# Reading the interface of a minibinder, edit by edit

The target is a lipocalin-like domain-containing protein from Rhodobacterales.

Target sequence: MLRKLLTILAILCAAPAAAQNFTTAGEVRPILDMTRGSWVAIRDYGGKDLIYFTHLLAWRCGLSEIRYGLNGAAPNTAFKMEACHEGTAQPNALSGDDVYVTQPAGSVTEVRVKLIYDDGSSEEARFARDAILMQ

Starting binder sequence: NEAREELDRIIEGLRAKHRRGVKRAMTDEDFRSHYTEEQLKQIVEGLKSELLVHIADHEKWYDEKDRQ

Co-folded model of the target and the binder:
Amino acid sequence: MLRKLLTILAILCAAPAAAQNFTTAGEVRPILDMTRGSWVAIRDYGGKDLIYFTHLLAWRCGLSEIRYGLNGAAPNTAFKMEACHEGTAQPNALSGDDVYVTQPAGSVTEVRVKLIYDDGSSEEARFARDAILMQ
Amino acid sequence: NEAREELDRIIEGLRAKHRRGVKRAMTDEDFRSHYTEEQLKQIVEGLKSELLVHIADHEKWYDEKDRQ
Repeated sequence: MLRKLLTILAILCAAPAAAQNFTTAGEVRPILDMTRGSWVAIRDYGGKDLIYFTHLLAWRCGLSEIRYGLNGAAPNTAFKMEACHEGTAQPNALSGDDVYVTQPAGSVTEVRVKLIYDDGSSEEARFARDAILMQ
Repeated sequence: NEAREELDRIIEGLRAKHRRGVKRAMTDEDFRSHYTEEQLKQIVEGLKSELLVHIADHEKWYDEKDRQ
């Protein structure tokens, strides 16, 4: 008789809290697939090409690595991601530091990107300068 | 001046892209089928936070130029 009262409490604790934080490949992949055109942006400013990965970093807690290659190079250069803020209310929150890399002005004609997800799967995309240049 | 006009165009472009992303998150049934309503609200909030980071970075570049 008393055993039934103790069992019911465990069922009420089965909230999917982890899914609400976007810390897994399955949680972030549909977002990044829907927003592929935002993976990279280029700004021609201050005598430099600024190559931004801000959007990918905003969802980085489901990624293991962001790699890129410029101007026909294979995407083998790792972009250093800000660490995921695991265990916080907003683990993907960005400080805003280190969201881009720089190159000489006008020098970047193509960016290739490879995403490695936390489940070991990967995706690649290729962007011509004119498709991602901010204007 | 032209530097301010360029900054305003960049920011408006970012806001427009943000609005399109939010509209898709709110209306694309295939996308929405992956998530709960609470998760969808959090996705919209995350897209906004990302937008603000982008805007702040571009404003920082403008402010640094004005100090010269």

All structures and outcomes here come from computer predictions rather than measurements.

## Contacts along the three helices

What does H34I do to predicted binding? It weakens it sharply. The binder's H34, in helix 2, rests against the target's P30, and with isoleucine there the binder has no reliable placement. A flat ring may suit proline better than a branched chain does. The starting design remains the running best.

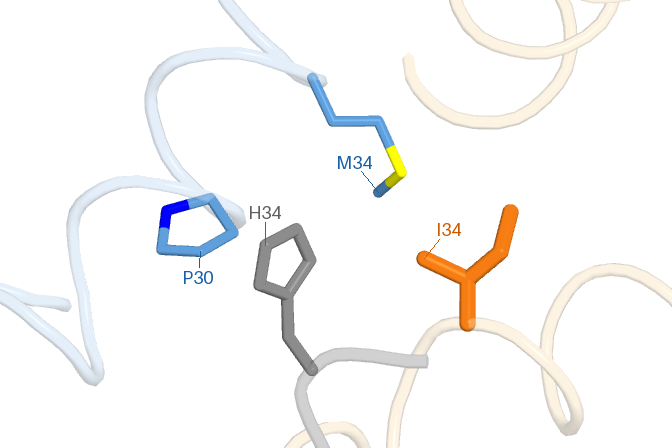
H34I is overlaid on the earlier pose near target P30 and M34, with the old side chain gray, the new one orange and target residues blue. Here and below, any dashes link polar atoms that lie close in one sampled model; the text goes by what most predictions agree on, which may be fewer bonds.

True or false: would D57N boost predicted affinity? False; it stays about level, and the edit is set aside. In helix 3, aspartate touches and hydrogen-bonds to target Y52, whereas asparagine bonds to the backbone of target G96. Binder K60 gains a salt bridge with target D97, while binder Q42 leaves target Q20. These exchanges may cancel out.

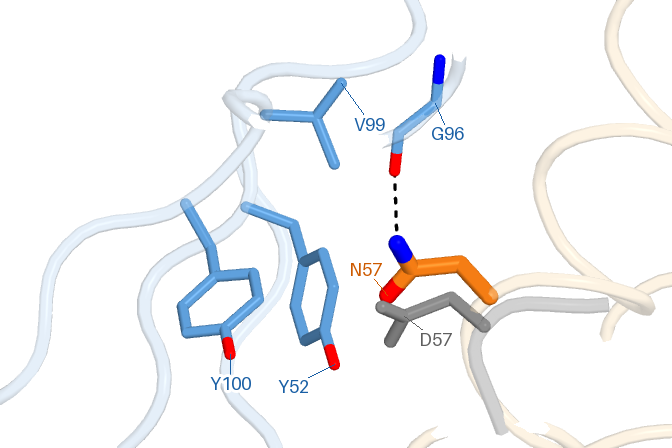
D57N is shown with target Y52, G96, V99 and Y100.

What would you expect from Q39H? Expect much weaker binding, so the edit is dropped. The binder's Q39, in helix 3, lies against target A19 and F22 and hydrogen-bonds to the A19 backbone. The histidine variant cannot be placed with confidence, perhaps because a rigid ring cannot reproduce glutamine's flexible reach.

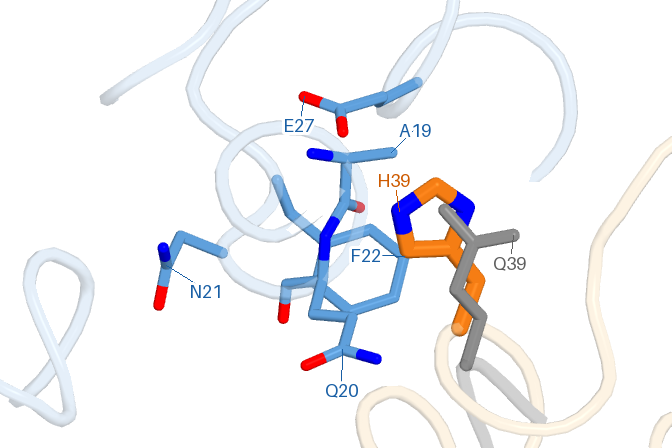
Q39H is overlaid on the earlier pose near target A19, Q20 and F22.

Does the L14K variant retain, exceed or fall short of the running best's predicted binding? It falls far short. The binder's L14, in helix 1, makes a hydrophobic contact with target M134. Lysine leaves the complex uncertain, plausibly because a charge is costly to bury beside methionine.

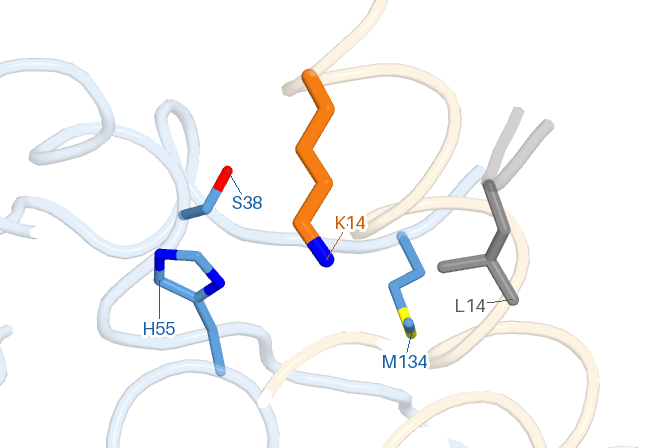
L14K is overlaid on the earlier pose near target S38, H55 and M134.

What does E50D do to modelled binding? It weakens it greatly. From helix 3, the binder's E50 hydrogen-bonds to target H55 and also touches target A58. Aspartate yields no dependable arrangement. One carbon shorter, it may bring the same charge into the interface without reaching a partner.

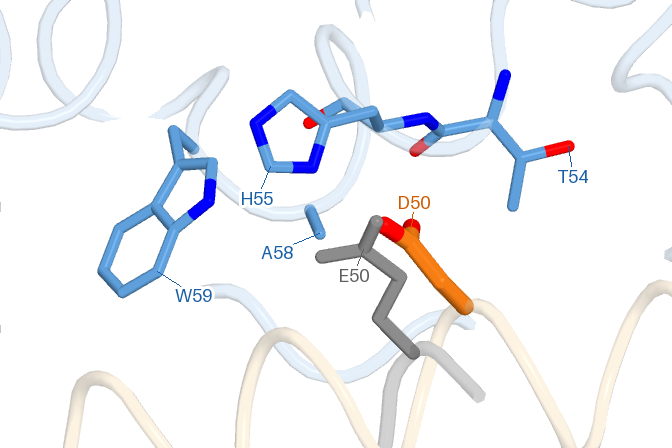
E50D is shown with target T54, H55, A58 and W59.

True or false: would H58D raise predicted affinity? False; it drops steeply. The binder's H58, in helix 3, hydrogen-bonds to target R43 and nestles among target R43, Y52 and M134. Aspartate forms a salt bridge with the arginine but gives up that packing. Pairing the charges apparently cannot repay the cost of putting a carboxylate in partly nonpolar surroundings.

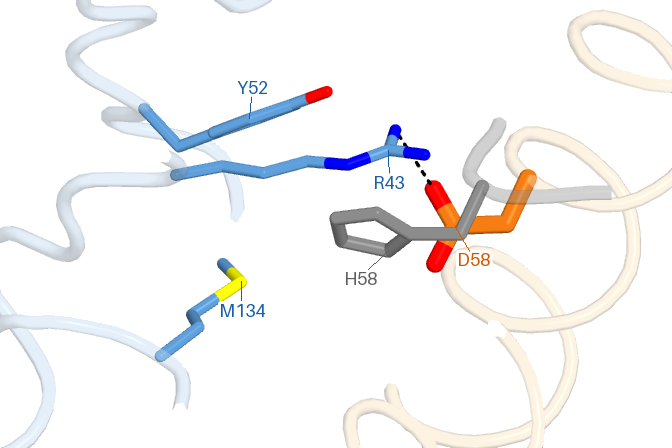
H58D is shown with target R43, Y52 and M134.

What would you expect if K17L were applied? Expect far weaker binding. The binder's K17, in helix 1, only grazes target G37 and S38, yet the leucine variant has no trustworthy placement. Such light contacts do not explain so large a loss.

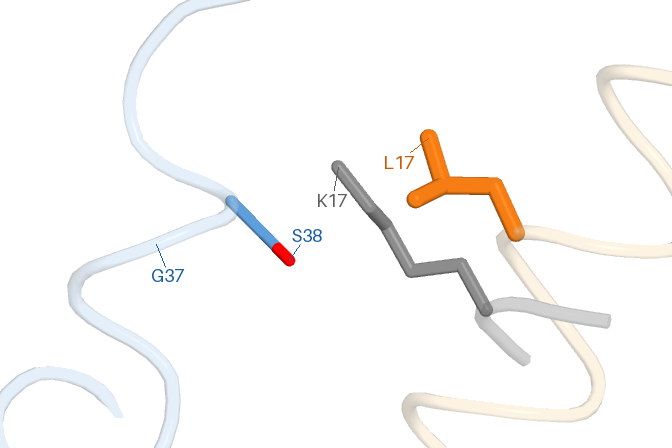
K17L appears beside target G37 and S38.

Does R24W+L47W match, exceed or trail the running best in predicted binding? It trails by a wide margin. The binder's R24, in helix 1, lies along target M34 and hydrogen-bonds to its backbone, while binder L47, in helix 3, meets target W59. With both tryptophans, no convincing complex emerges. Crowding is plausible, but this round cannot assign it to either edit.

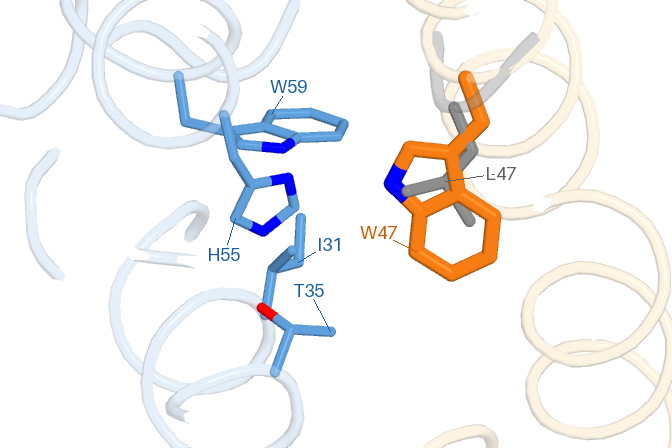
L47W is shown with target I31, T35, H55 and W59.

## Helix 3 and its neighbours

What does H58L do to predicted binding? It strengthens it, and this variant replaces the starting design as the running best. Leucine gives up histidine's hydrogen bond to target R43 but still leans on that residue, and binder K17 gains a hydrogen bond to the backbone of target G37. Taken with H58D, this suggests that the site prefers a nonpolar side chain, even beside an arginine.

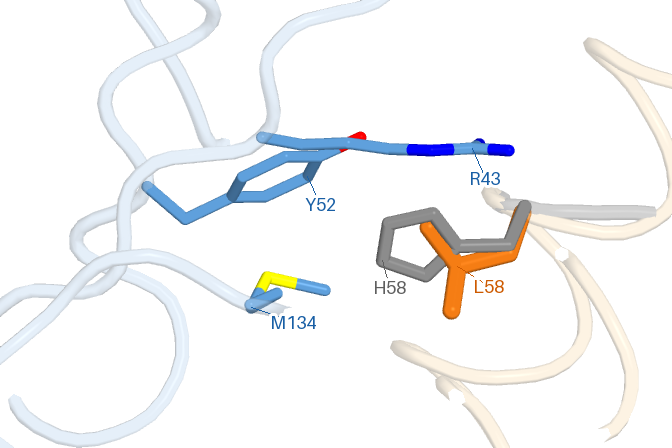
H58L is shown with target R43, Y52 and M134.

True or false: would L14I+V53L boost computed affinity? False; it stays about level, and neither edit is kept. Isoleucine at binder position 14 loses leucine's steady contact with target M134. At position 53 in helix 3, leucine keeps valine's contact with target L94 and also reaches target G96. The effects may offset each other, or both may be small.

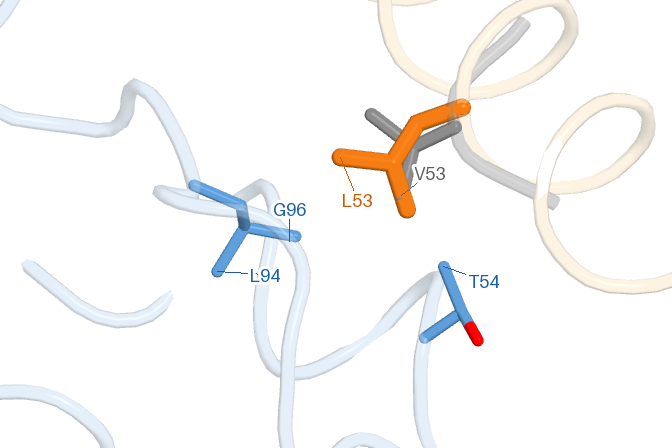
V53L appears with target T54, L94 and G96.

What would you expect from E50L? Expect weaker binding, so glutamate stays. In the running best, binder E50 hydrogen-bonds to target H55 and W59. Leucine sits against target T54 and H55 but can make neither bond. Although binder D28 now meets target M34, binder L14, L47 and V53 lose their respective contacts with target M134, W59 and L94, suggesting that leucine disturbs the wider fit.

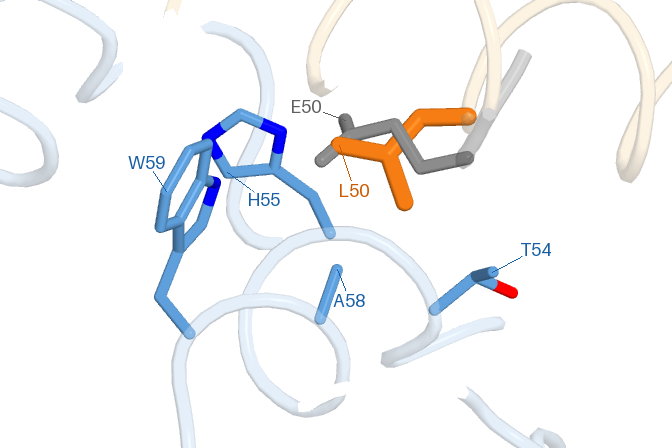
E50L is shown with target T54, H55, A58 and W59.

Does W61V retain, exceed or fall short of the running best's modelled binding? It exceeds it and is carried forward with H58L. The helix 3 tryptophan touches target Y45, L50 and Y100, and valine keeps both tyrosines. Binder E6 gains a salt bridge with target R43, binder I10 settles against that arginine, and binder D28 meets target M34. The smaller side chain may let the binder seat more closely.

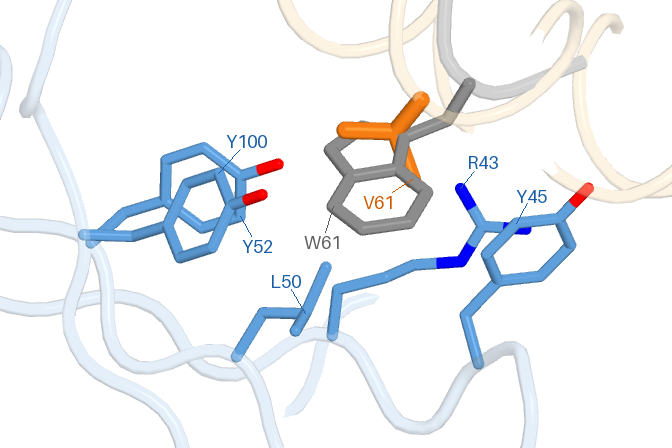
W61V is shown with target R43, Y45, L50 and Y100.

## The loops and the body of helix 3

What does Y35T do to computed binding? It weakens it severely, and the edit is dropped. From a loop, binder Y35 spans target F22, E27, P30 and I31 and hydrogen-bonds to the E27 backbone. Threonine leaves the binder's position unresolved, probably because it is too short to cover this patch.

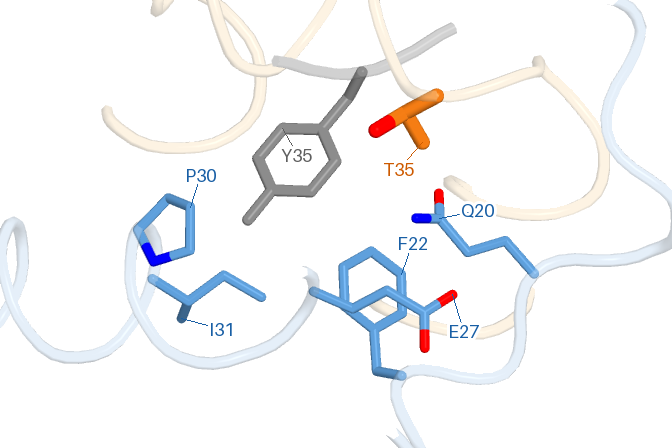
Y35T appears with target F22, E27, P30 and I31.

True or false: would E50G+D66Q boost predicted affinity? True, it rises, and both helix 3 edits join the running best. Glycine loses the hydrogen bonds to target H55 and W59 and merely brushes target T54 and A58. Glutamine loses aspartate's hydrogen bond to target Y45, keeping only a faint contact. Binder V53 gains target T54 as a neighbour, while binder K17 leaves target S38. These contacts do not readily explain the gain, and neither edit can be credited alone.

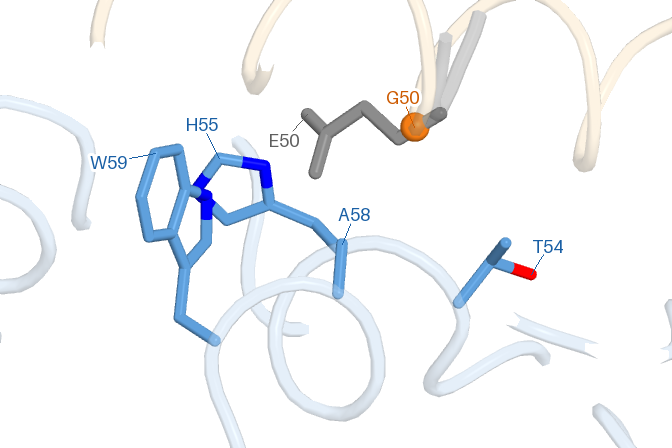
E50G is shown with target T54, H55, A58 and W59.

What would you expect if D28I+I43W were applied? Expect much weaker binding, so neither is kept. The binder's loop residue D28 touches target M34, and its I43, in helix 3, fits against target F22 and I31. The variant has no reliable placement. Tryptophan may overfill that space, though the loop edit could also be responsible.

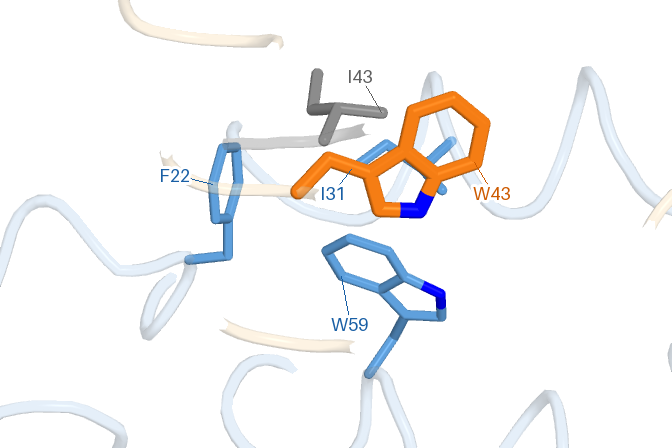
I43W is overlaid on the earlier pose near target F22, I31 and W59.

Does I43V match, exceed or trail the running best in predicted binding? It roughly matches it, and isoleucine stays. Valine preserves the contacts with target F22 and I31, although binder Q39 slips away from that phenylalanine. The patch seems to tolerate a slightly smaller branched, hydrophobic side chain.

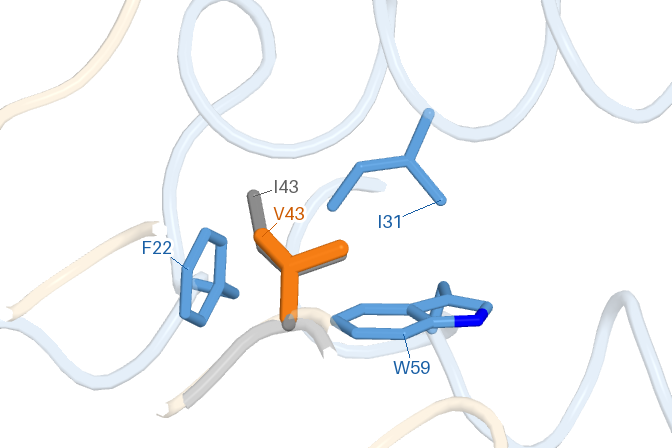
I43V is shown with target F22, I31 and W59.

## The C-terminal stretch of helix 3

What does Y62V do to modelled binding? It weakens it, so tyrosine stays. Binder Y62 only skims target Y45, and valine engages it more fully. However, binder E6 loses its salt bridge with target R43, binder L58 leaves target M134, and binder V61 leaves target L50. Those scattered losses appear to outweigh the local gain.

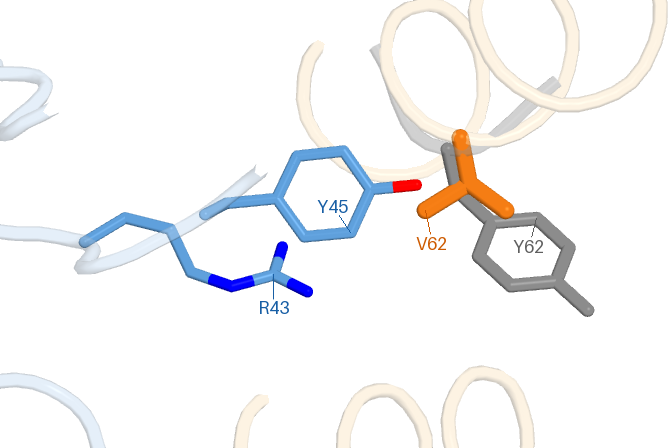
Y62V appears with target R43 and Y45.

True or false: would Q66H raise computed affinity? False; it holds about steady, and the edit is set aside. Histidine turns glutamine's glancing contact with target Y45 into a hydrogen bond, while binder K65 loses touch with target G46. An added bond here seems to offer little net benefit.

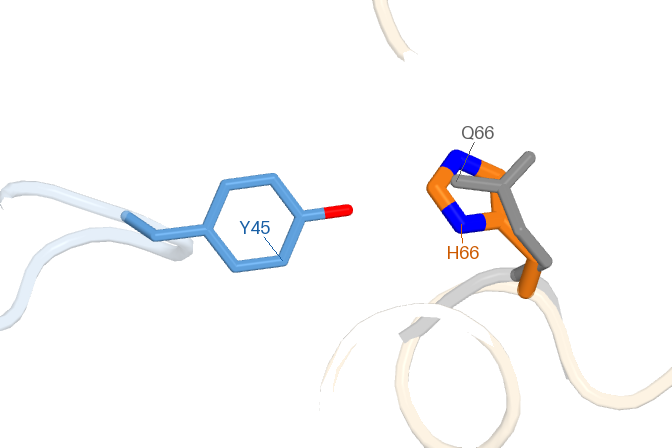
Q66H is shown beside target Y45.

What would you expect from K60I? Expect roughly unchanged binding, so lysine stays. Binder K60 forms a salt bridge with target D97, whereas isoleucine makes no lasting target contact. The bridge may contribute little, as is common when water competes for the charges.

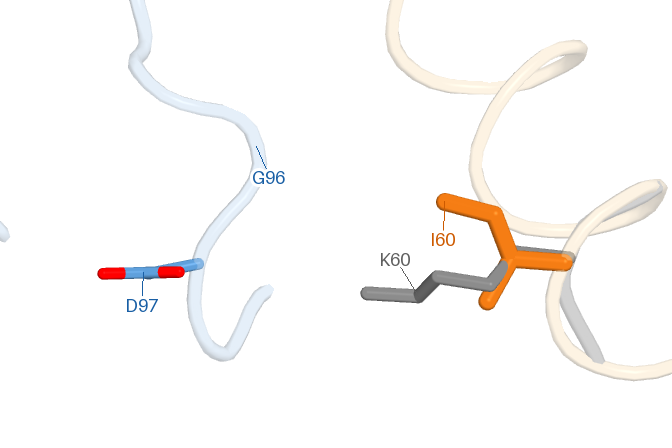
K60I appears with target G96 and D97.

## The whole interface

The overall best design carries E50G+H58L+W61V+D66Q and is predicted to bind far better than the start, with a confidently modelled interface.

Final binder sequence: NEAREELDRIIEGLRAKHRRGVKRAMTDEDFRSHYTEEQLKQIVEGLKSGLLVHIADLEKVYDEKQRQ

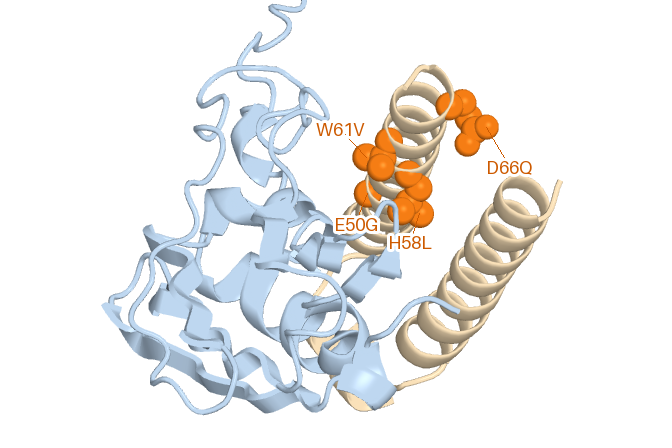
The final complex shows the target in pale blue and the binder in pale orange, with side chains that differ from the start as orange spheres.

The predictions favor hydrophobic and aromatic cover for the target's F22, P30, I31 and M34, supplied by binder F31, H34, Y35 and either isoleucine or valine at 43, with Q39 alongside. They also favor keeping binder L14 against target M134 and binder K17 near the backbone of target G37.

Around target R43, Y45 and Y52, they favor modest nonpolar side chains: leucine at binder position 58 and valine at 61, with Y62 retained and binder E6 pairing with the arginine. At binder position 50, glycine is favored in combination with Q66, whereas aspartate and leucine fare worse than glutamate. Binder positions 57, 60 and 66 each tolerate a substitution.

The predictions argue against lysine at binder position 14, aspartate at 58, swapping the rings at 34, 35 or 62 for small branched side chains, and the bulky pairs R24W+L47W and D28I+I43W. Overall, they favor side chains that preserve packing across the interface over those that add a single hydrogen bond or salt bridge.